# Designing a nanobody against a bacterial nuclear transport factor 2 family protein

The target is a bacterial nuclear transport factor 2 family protein: MTHSLLVPVFAASVLLASCSSTNVAPSPDPRAELLALHEEAMRAHRESSADLLLRADAPDYVSANRGQITQPSLDVRRERFRQYLGTTRFSEYIDVVPPIVRVSDDGSLGWVIVQVRATGVQTTQEGGSKPLAFESAWIELYERREGSWYRIGNVSNFRP

The starting nanobody, numbered sequentially along its chain: QVQLQESGGGLVQAGGSLRLSCAASGTTIDDFNVGWYRQAPGKEREFVATIWFTGVTLYADSVKGRFTISRDNAKNTVYLQMNSLKPEDTAVYYCAVGDIPFFDYFYWGQGTQVTVSS

A model of the two together, with the target as the first chain:
């Protein structure tokens, strides 16, 4: 009769840490919240969902790109992204480096700096497809309003 | 300094055709999306067509089947072929250059007038 008793040495330390962390509902880490919003936007691209992509956008959103300031309305942005994502299927939409997430000392402002590589196809009006590939880097700006994070603007660089 | 210059507008009878050109200088358009927008008197500027740097085209429902956007990167120029023109197509037509992922248009031309008489 072979009796083998394996006791995991790390189980006791895991239980103590887990009980302390699990039984207390800690305040969300604002950096983790902003990273989750970035991951949601990445997933929205892969799922071709303009509504999911723009879910956290403020109505006063402002872009700065190539020496220009633009402030299209949320309705205009939604229509543009529906057209874009409606013709596009991504096979790759990834962060090429870990996102850089920063939050102000009082937790009211944040920014996420990313570099994204995208690969996919676009559907032509003739029913064919064309390859799409690009890299882009940007800073997305966030403001906490009434307990929620809103995207309030971006500064971006695009390299097709 | 980036400049966009539209040309090819004018007066045309309903059912006629025009070809608009948008010639770019100060940058190449190879890596950009280029769009056409129009503004009628007393109305907001509205989307007409865009051509992506990939060559993919998108059209407003009101012009689909009548207008064709194309690009000639060697000439640094984008065209809008407008067929079966209607009086409702009367507007100033602007070309615009933008990119993704934010789909912003950050260079605009001065515009060219298109007038369609009945």
């Amino acid at each position: 009769m072979t009796h083998s008793l394996l006791v995991p040495v790390f189980a006791a330390s895991v239980l103590l840490a887990s009980c302390s962390s699990t039984n207390v509902a800690p305040s969300p880490d604002p950096r983790a919240e902003l990273l989750a919003l970035h991951e949601e936007a990445m997933r929205a691209h892969r799922e071709s969902s303009a509504d999911l992509l723009l879910r956290a956008d403020a109505p006063d959103y402002v872009s700065a790109n190539r020496g220009q300031i633009t402030q299209p309305s949320l309705d205009v942005r939604r229509e543009r992204f529906r057209q874009y994502l409606g013709t596009t299927r991504f096979s790759e939409y990834i962060d090429v480096v870990p996102p850089i997430v920063r939050v102000s000392d009082d937790g009211s402002l944040g920014w996420v700096i990313v570099q994204v590589r995208a690969t996919g196809v676009q559907t032509t009006q003739e029913g064919g497809s064309k390859p799409l590939a690009f890299e882009s880097a940007w800073i997305e700006l966030y403001e906490r309003r009434e307990g929620s994070w809103y995207r309030i603007g971006n500064v971006s660089n695009f390299r097709p | 300094q980036v400049q966009l210059q539209e040309s090819g507008g004018g007066l045309v009878q309903a059912g006629g055709s025009l070809r608009l050109s948008c010639a770019a200088s100060g940058t190449t358009i190879d890596d950009f999306n280029v769009g056409w927008y129009r503004q009628a008197p007393g109305k907001e500027r509205e989307f007409v067509a865009t051509i992506w740097f990939t060559g993919v085209t998108l059209y407003a429902d009101s012009v689909k089947g009548r207008f064709t956007i194309s690009r000639d990167n060697a000439k640094n120029t984008v065209y809008l072929q407008m067929n079966s023109l209607k009086p409702e197509d009367t507007a100033v037509y602007y070309c615009a250059v933008g990119d993704i992922p934010f789909f912003d248009y950050f260079y605009w031309g001065q515009g060219t007038q298109v007038t369609v008489s009945s």

All structures and binding outcomes here are computer predictions, not measurements.

1. The first trial combines the nanobody mutations Val56→Thr, Leu58→Ile and Phe106→Trp, and ranks far lower than the starting design. Originally, Val56 in CDR2 lies against target Gln122 and Lys130, nearby Leu58 against target Thr87, and Phe106 in CDR3 against target Arg66 and Gln68. The variant cannot be placed reliably, and no single mutation can be blamed. The starting design remains the current lead.

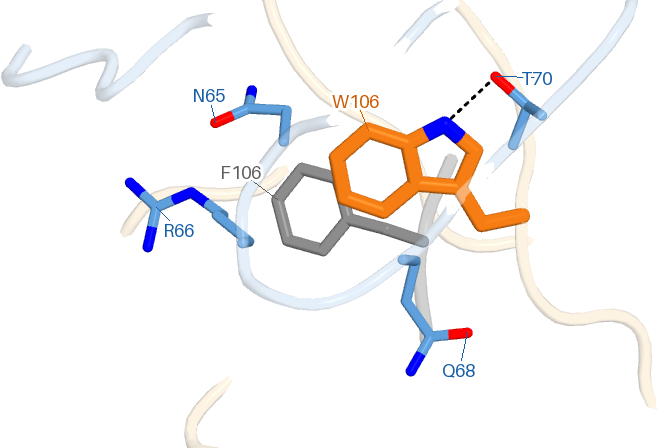
Phe106→Trp is shown near target Asn65, Arg66 and Gln68, with the old side chain gray, the new one orange and target residues blue. Dashes in these pictures mark polar contacts in a single prediction; only those that persist from model to model count as bonds in the text.

2. With Trp52→Leu, Tyr59→Leu and Ile100→Tyr, the design ranks lower and is set aside. In the current lead, Trp52 meets target Tyr84 and Gln122, Tyr59 meets target Gln125, and Ile100 rests on target Phe134 and Phe158. Removing aromatic surface from CDR2 or adding bulk to CDR3 could spoil the fit, but the variant's position is too uncertain to tell.

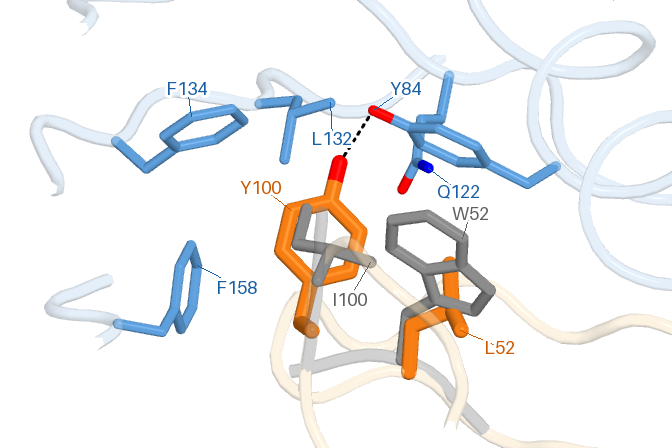
Ile100→Tyr and Trp52→Leu appear with target Tyr84, Gln122, Phe134 and Phe158.

3. Ile100→Pro ranks lower, so isoleucine stays. Proline still touches target Phe158 but no longer reaches Phe134. This aromatic patch probably favors a longer hydrophobic side chain, although proline may also constrain the CDR3 backbone unfavorably.

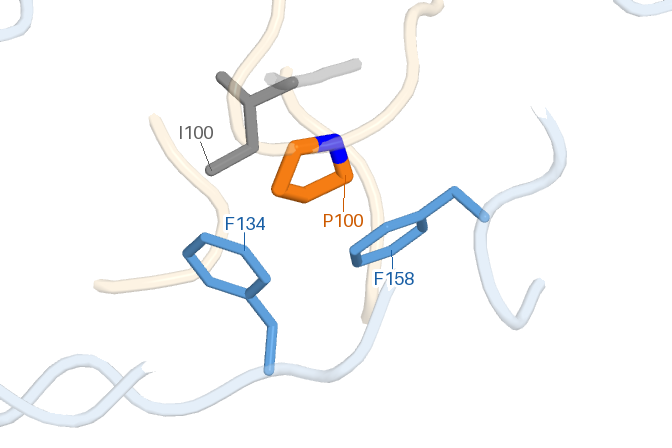
Ile100→Pro is drawn beside target Phe134 and Phe158.

4. Phe106→Tyr ranks about level with the current lead and is not adopted. The ring keeps its contacts with target Arg66 and Gln68, adds packing against Asn65 and Thr70, and the residue now hydrogen bonds to Asn65. Extra contacts need not improve a design: here the new bond may only repay the cost of taking polar groups out of water.

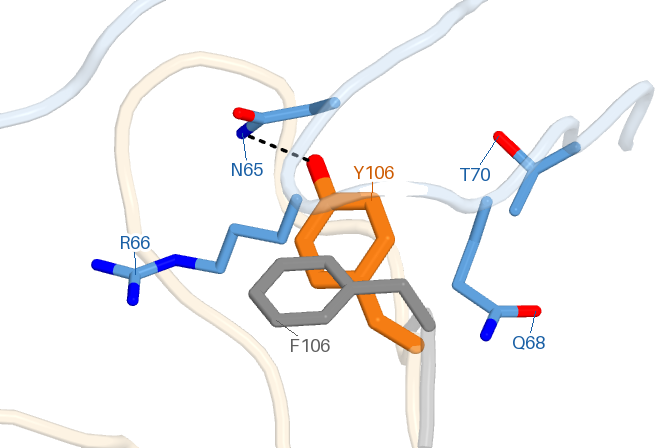
Phe106→Tyr is shown among target Asn65, Arg66, Gln68 and Thr70.

5. Together, Val56→Leu, Leu58→Phe and Tyr107→Ser rank far lower and are dropped. The CDR2 mutations enlarge side chains facing target Gln122, Lys130 and Thr87, while the CDR3 mutation removes a ring that only grazes target Arg66 and Gln68. Crowding at CDR2 is plausible, but there is no dependable model of the complex to confirm it.

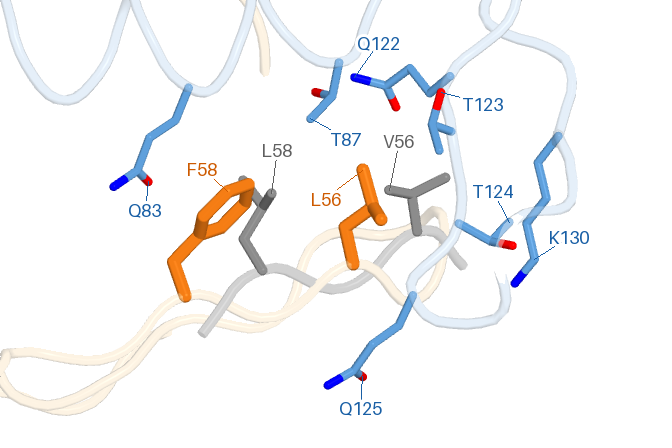
Val56→Leu and Leu58→Phe appear with target Gln83, Thr87, Gln122 and Lys130.

6. Asp99→Phe ranks far lower, leaving the current lead unchanged. This CDR3 aspartate forms a salt bridge with target Arg66, hydrogen bonds to Asn65 and touches Phe158. Phenylalanine can make neither polar interaction, and the variant finds no convincing position. Lost polar bonds, added bulk or both could be responsible.

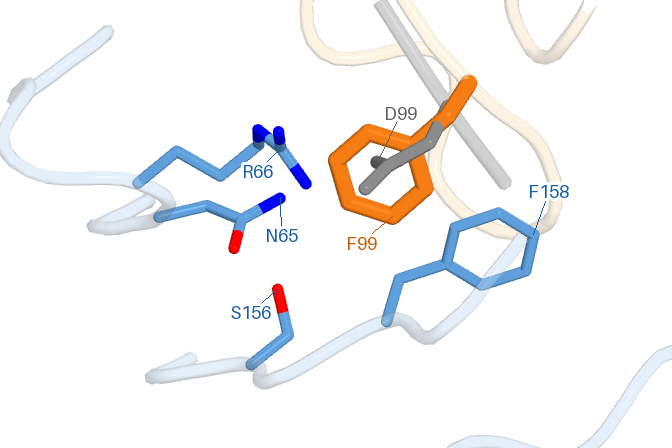
Asp99→Phe is drawn with target Asn65, Arg66 and Phe158.

7. The Thr54→Ser variant ranks lower and is not kept. Serine preserves the hydrogen bond from CDR2 to target Gln122 but, lacking threonine's methyl group, loses contact with Leu132. Elsewhere, nanobody Pro101 leaves target Ser136, while nanobody Asp104 gains contact with target Thr70. The missing hydrophobic contact may explain the drop in this setting.

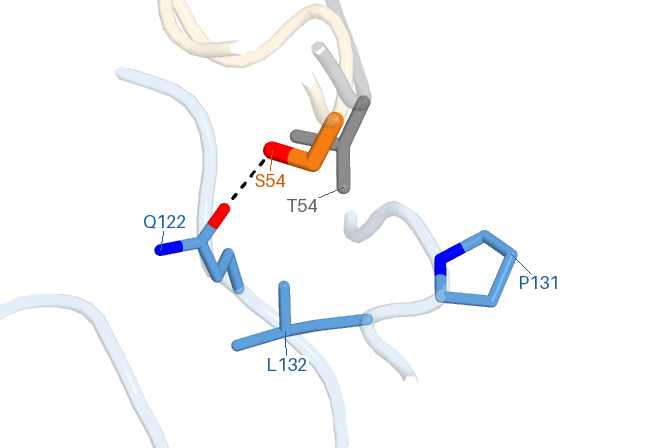
Thr54→Ser is shown beside target Gln122, Pro131 and Leu132.

8. Trp52→Tyr ranks higher and becomes the current lead. Tyrosine retains the packing against target Tyr84 and Gln122 and adds a hydrogen bond to the Tyr84 backbone. Nanobody Thr54 and Val56 gain packing against target Gln122 and Thr124, respectively, while nanobody Pro101 loses target Ser136. The site seems to suit an aromatic ring whose hydroxyl can reach the target's main chain.

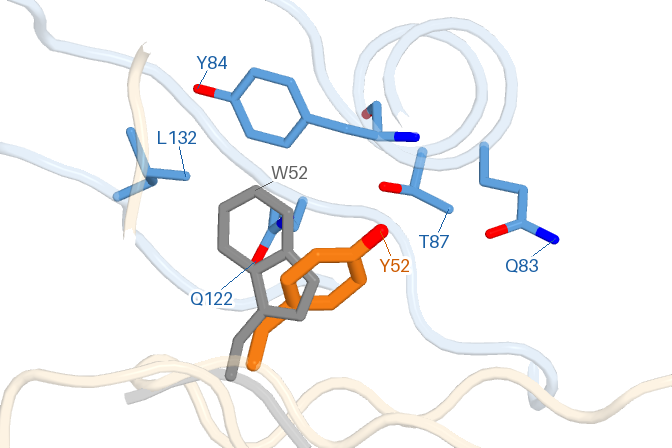
Trp52→Tyr appears with target Tyr84, Thr87 and Gln122.

9. With Ile100→Leu, the design ranks higher, and the mutation joins Tyr52 in the current lead. Both isomers touch target Tyr84, Phe134 and Phe158, so their partners alone do not explain the gain. Nanobody Phe53, however, regains contacts with target Phe158 and Pro160 that it makes in the starting design. Moving the side chain's branch away from the backbone may help the neighboring loops settle.

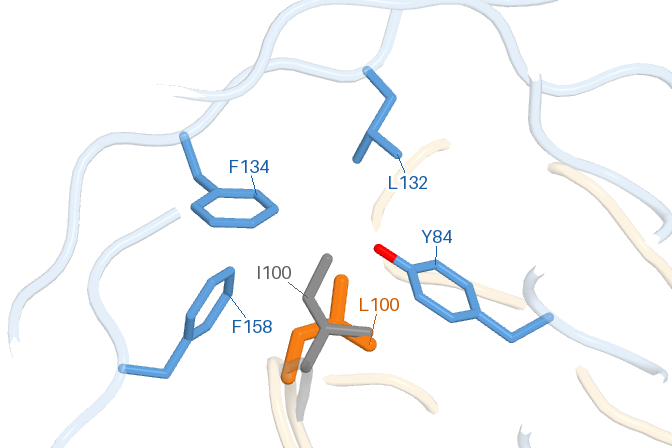
Ile100→Leu is drawn among target Tyr84, Phe134 and Phe158.

10. The combination of Asp99→Glu, Phe103→Met and Phe106→Met ranks far lower and is discarded. The nanobody shifts on the target. Its Glu99 pairs with target Arg80, abandoning Asn65, Arg66 and Phe158. Its residue 103 moves from target Arg80, Phe81 and Tyr84 to Asn65 and Phe158, losing a backbone hydrogen bond. Its Met106 keeps target Arg66 but loses Asn65 and Gln68. This rearrangement probably underlies the drop, though its cause is not isolated.

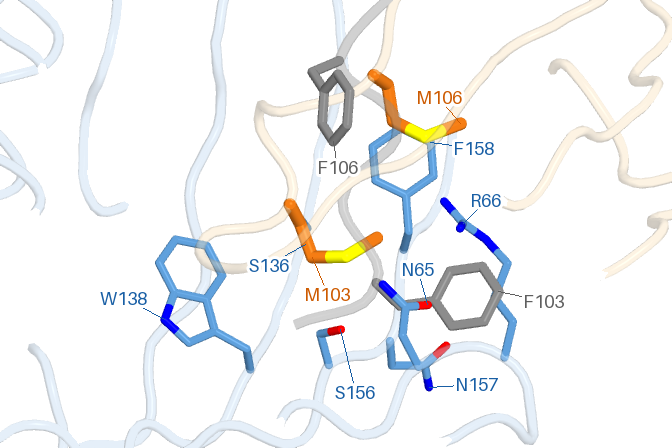
Phe103→Met and Phe106→Met are shown near target Asn65, Arg66 and Phe158, with the old nanobody laid onto the new pose.

11. Asp104→Lys ranks far lower, so aspartate is retained. In the current lead, this CDR3 residue hydrogen bonds to target Ser63. Lysine is longer, cannot accept that bond when charged, and brings positive charge toward a surface bearing Arg66 and Arg80. These explanations remain inferences, since the variant has no trustworthy placement.

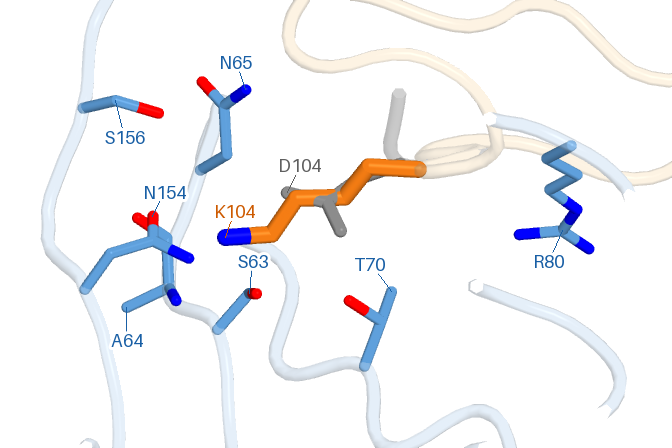
Asp104→Lys is laid onto the earlier design's pose near target Ser63, Asn65, Thr70 and Arg80.

12. The design carrying Asp99→Met ranks far lower and is set aside. No reliable complex emerges. Methionine is more flexible than phenylalanine but likewise cannot replace the polar bonds to target Asn65 and Arg66, suggesting that a rigid ring is not the only problem in trial 6.

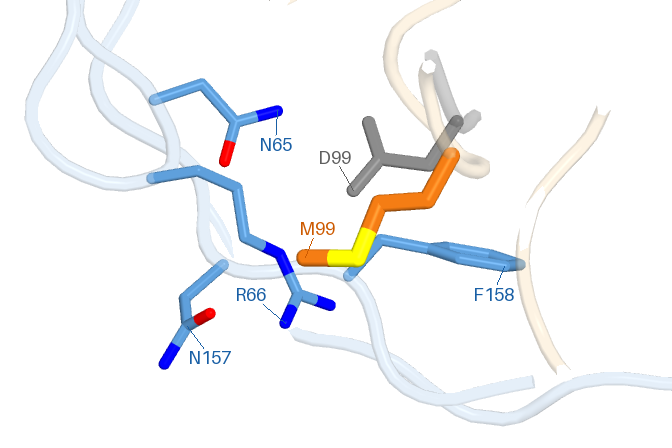
Asp99→Met is overlaid on the earlier design's pose beside target Asn65, Arg66 and Phe158.

13. Phe32→Lys, Tyr105→Asp and Tyr107→Met jointly rank far lower, and the current lead stands. There, Phe32 in CDR1 lies against target Arg66 and Tyr105 against target Arg80, while nanobody Tyr107 now touches target Gln68 and hydrogen bonds to the Arg66 backbone. Aromatic rings often pack well against arginine, whereas lysine could repel it. The variant's placement is uncertain, and the individual effects cannot be separated.

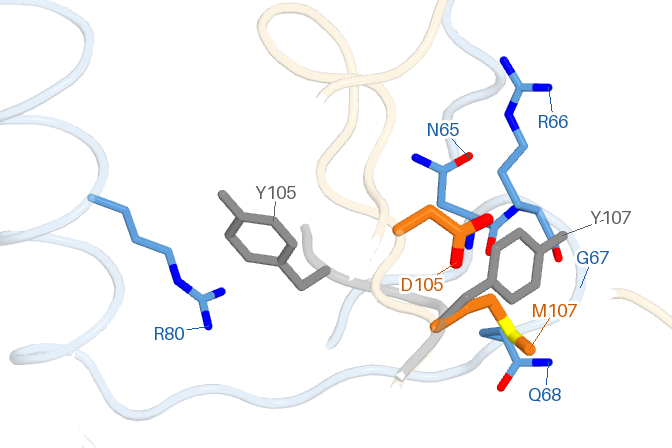
Tyr105→Asp and Tyr107→Met are laid onto the earlier design's pose near target Arg66, Gln68 and Arg80.

14. Asp99→Gln ranks far lower and is not carried forward. The nanobody again lacks a well-defined position. Glutamine can form hydrogen bonds but has no charge to pair with target Arg66. Taken with the phenylalanine and methionine results, this suggests that the site needs aspartate's negative charge, its short reach, or both.

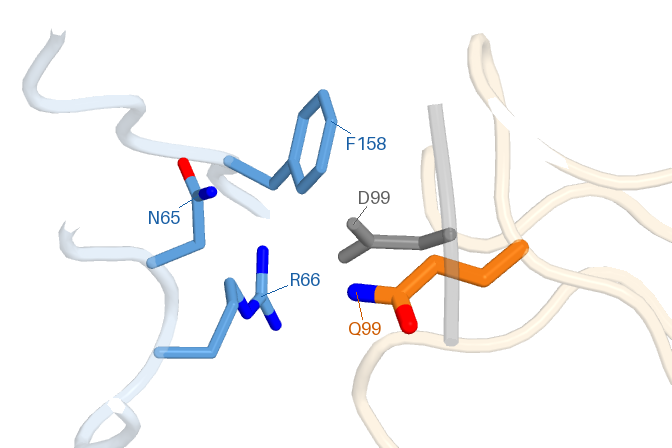
Asp99→Gln appears with target Asn65, Arg66 and Phe158.

15. With Asp31→Glu, Thr54→Ser and Phe103→Met, the design ranks higher and becomes the current lead. Glu31 in CDR1 keeps the contact with target Pro160. Ser54 holds the hydrogen bond to target Gln122 but loses Leu132. Met103 preserves the packing against target Arg80, Phe81 and Tyr84, and its backbone still bonds to Arg80. These contacts do not explain the gain, and no mutation can take sole credit. Ser54 and Met103 each appear earlier in lower-ranking designs, so their effects may depend on the surrounding sequence.

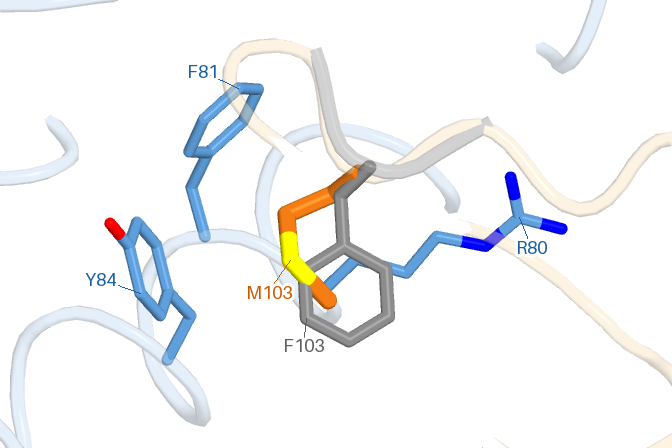
Phe103→Met is drawn against target Arg80, Phe81 and Tyr84.

The best design carries Asp31→Glu, Trp52→Tyr, Thr54→Ser, Ile100→Leu and Phe103→Met. It ranks far higher than the start, and its interface is predicted with confidence.

Its sequence is: QVQLQESGGGLVQAGGSLRLSCAASGTTIDEFNVGWYRQAPGKEREFVATIYFSGVTLYADSVKGRFTISRDNAKNTVYLQMNSLKPEDTAVYYCAVGDLPFMDYFYWGQGTQVTVSS

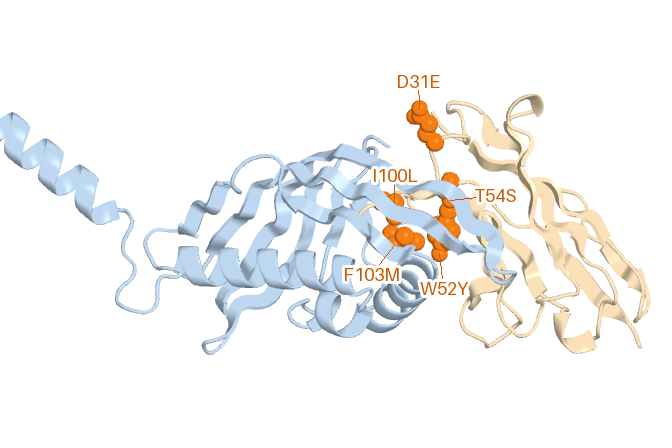
The final complex shows the target in pale blue and the nanobody in pale orange, with side chains that differ from the start as orange spheres.

The predictions favor a CDR3 that combines short acidic side chains with hydrophobic packing. Nanobody Asp99 engages target Asn65 and Arg66, and Asp104 engages target Ser63. Leucine is the best residue tried at position 100, facing target Tyr84, Phe134 and Phe158. Position 103 accommodates methionine or phenylalanine, and position 106 phenylalanine or tyrosine. Nanobody Pro101 and Phe102 also contact the target around Trp138, but neither is tested.

In CDR2, the predictions favor tyrosine at 52, reaching the backbone of target Tyr84, while a small hydroxyl-bearing residue at 54 maintains the bond to target Gln122. They disfavor neutral replacements at 99, lysine at 104 and proline at 100. More tentatively, because the evidence comes from combined mutations, they argue against enlarging residues 56 and 58 together or stripping away the aromatic rings that lie against target Arg66 and Arg80.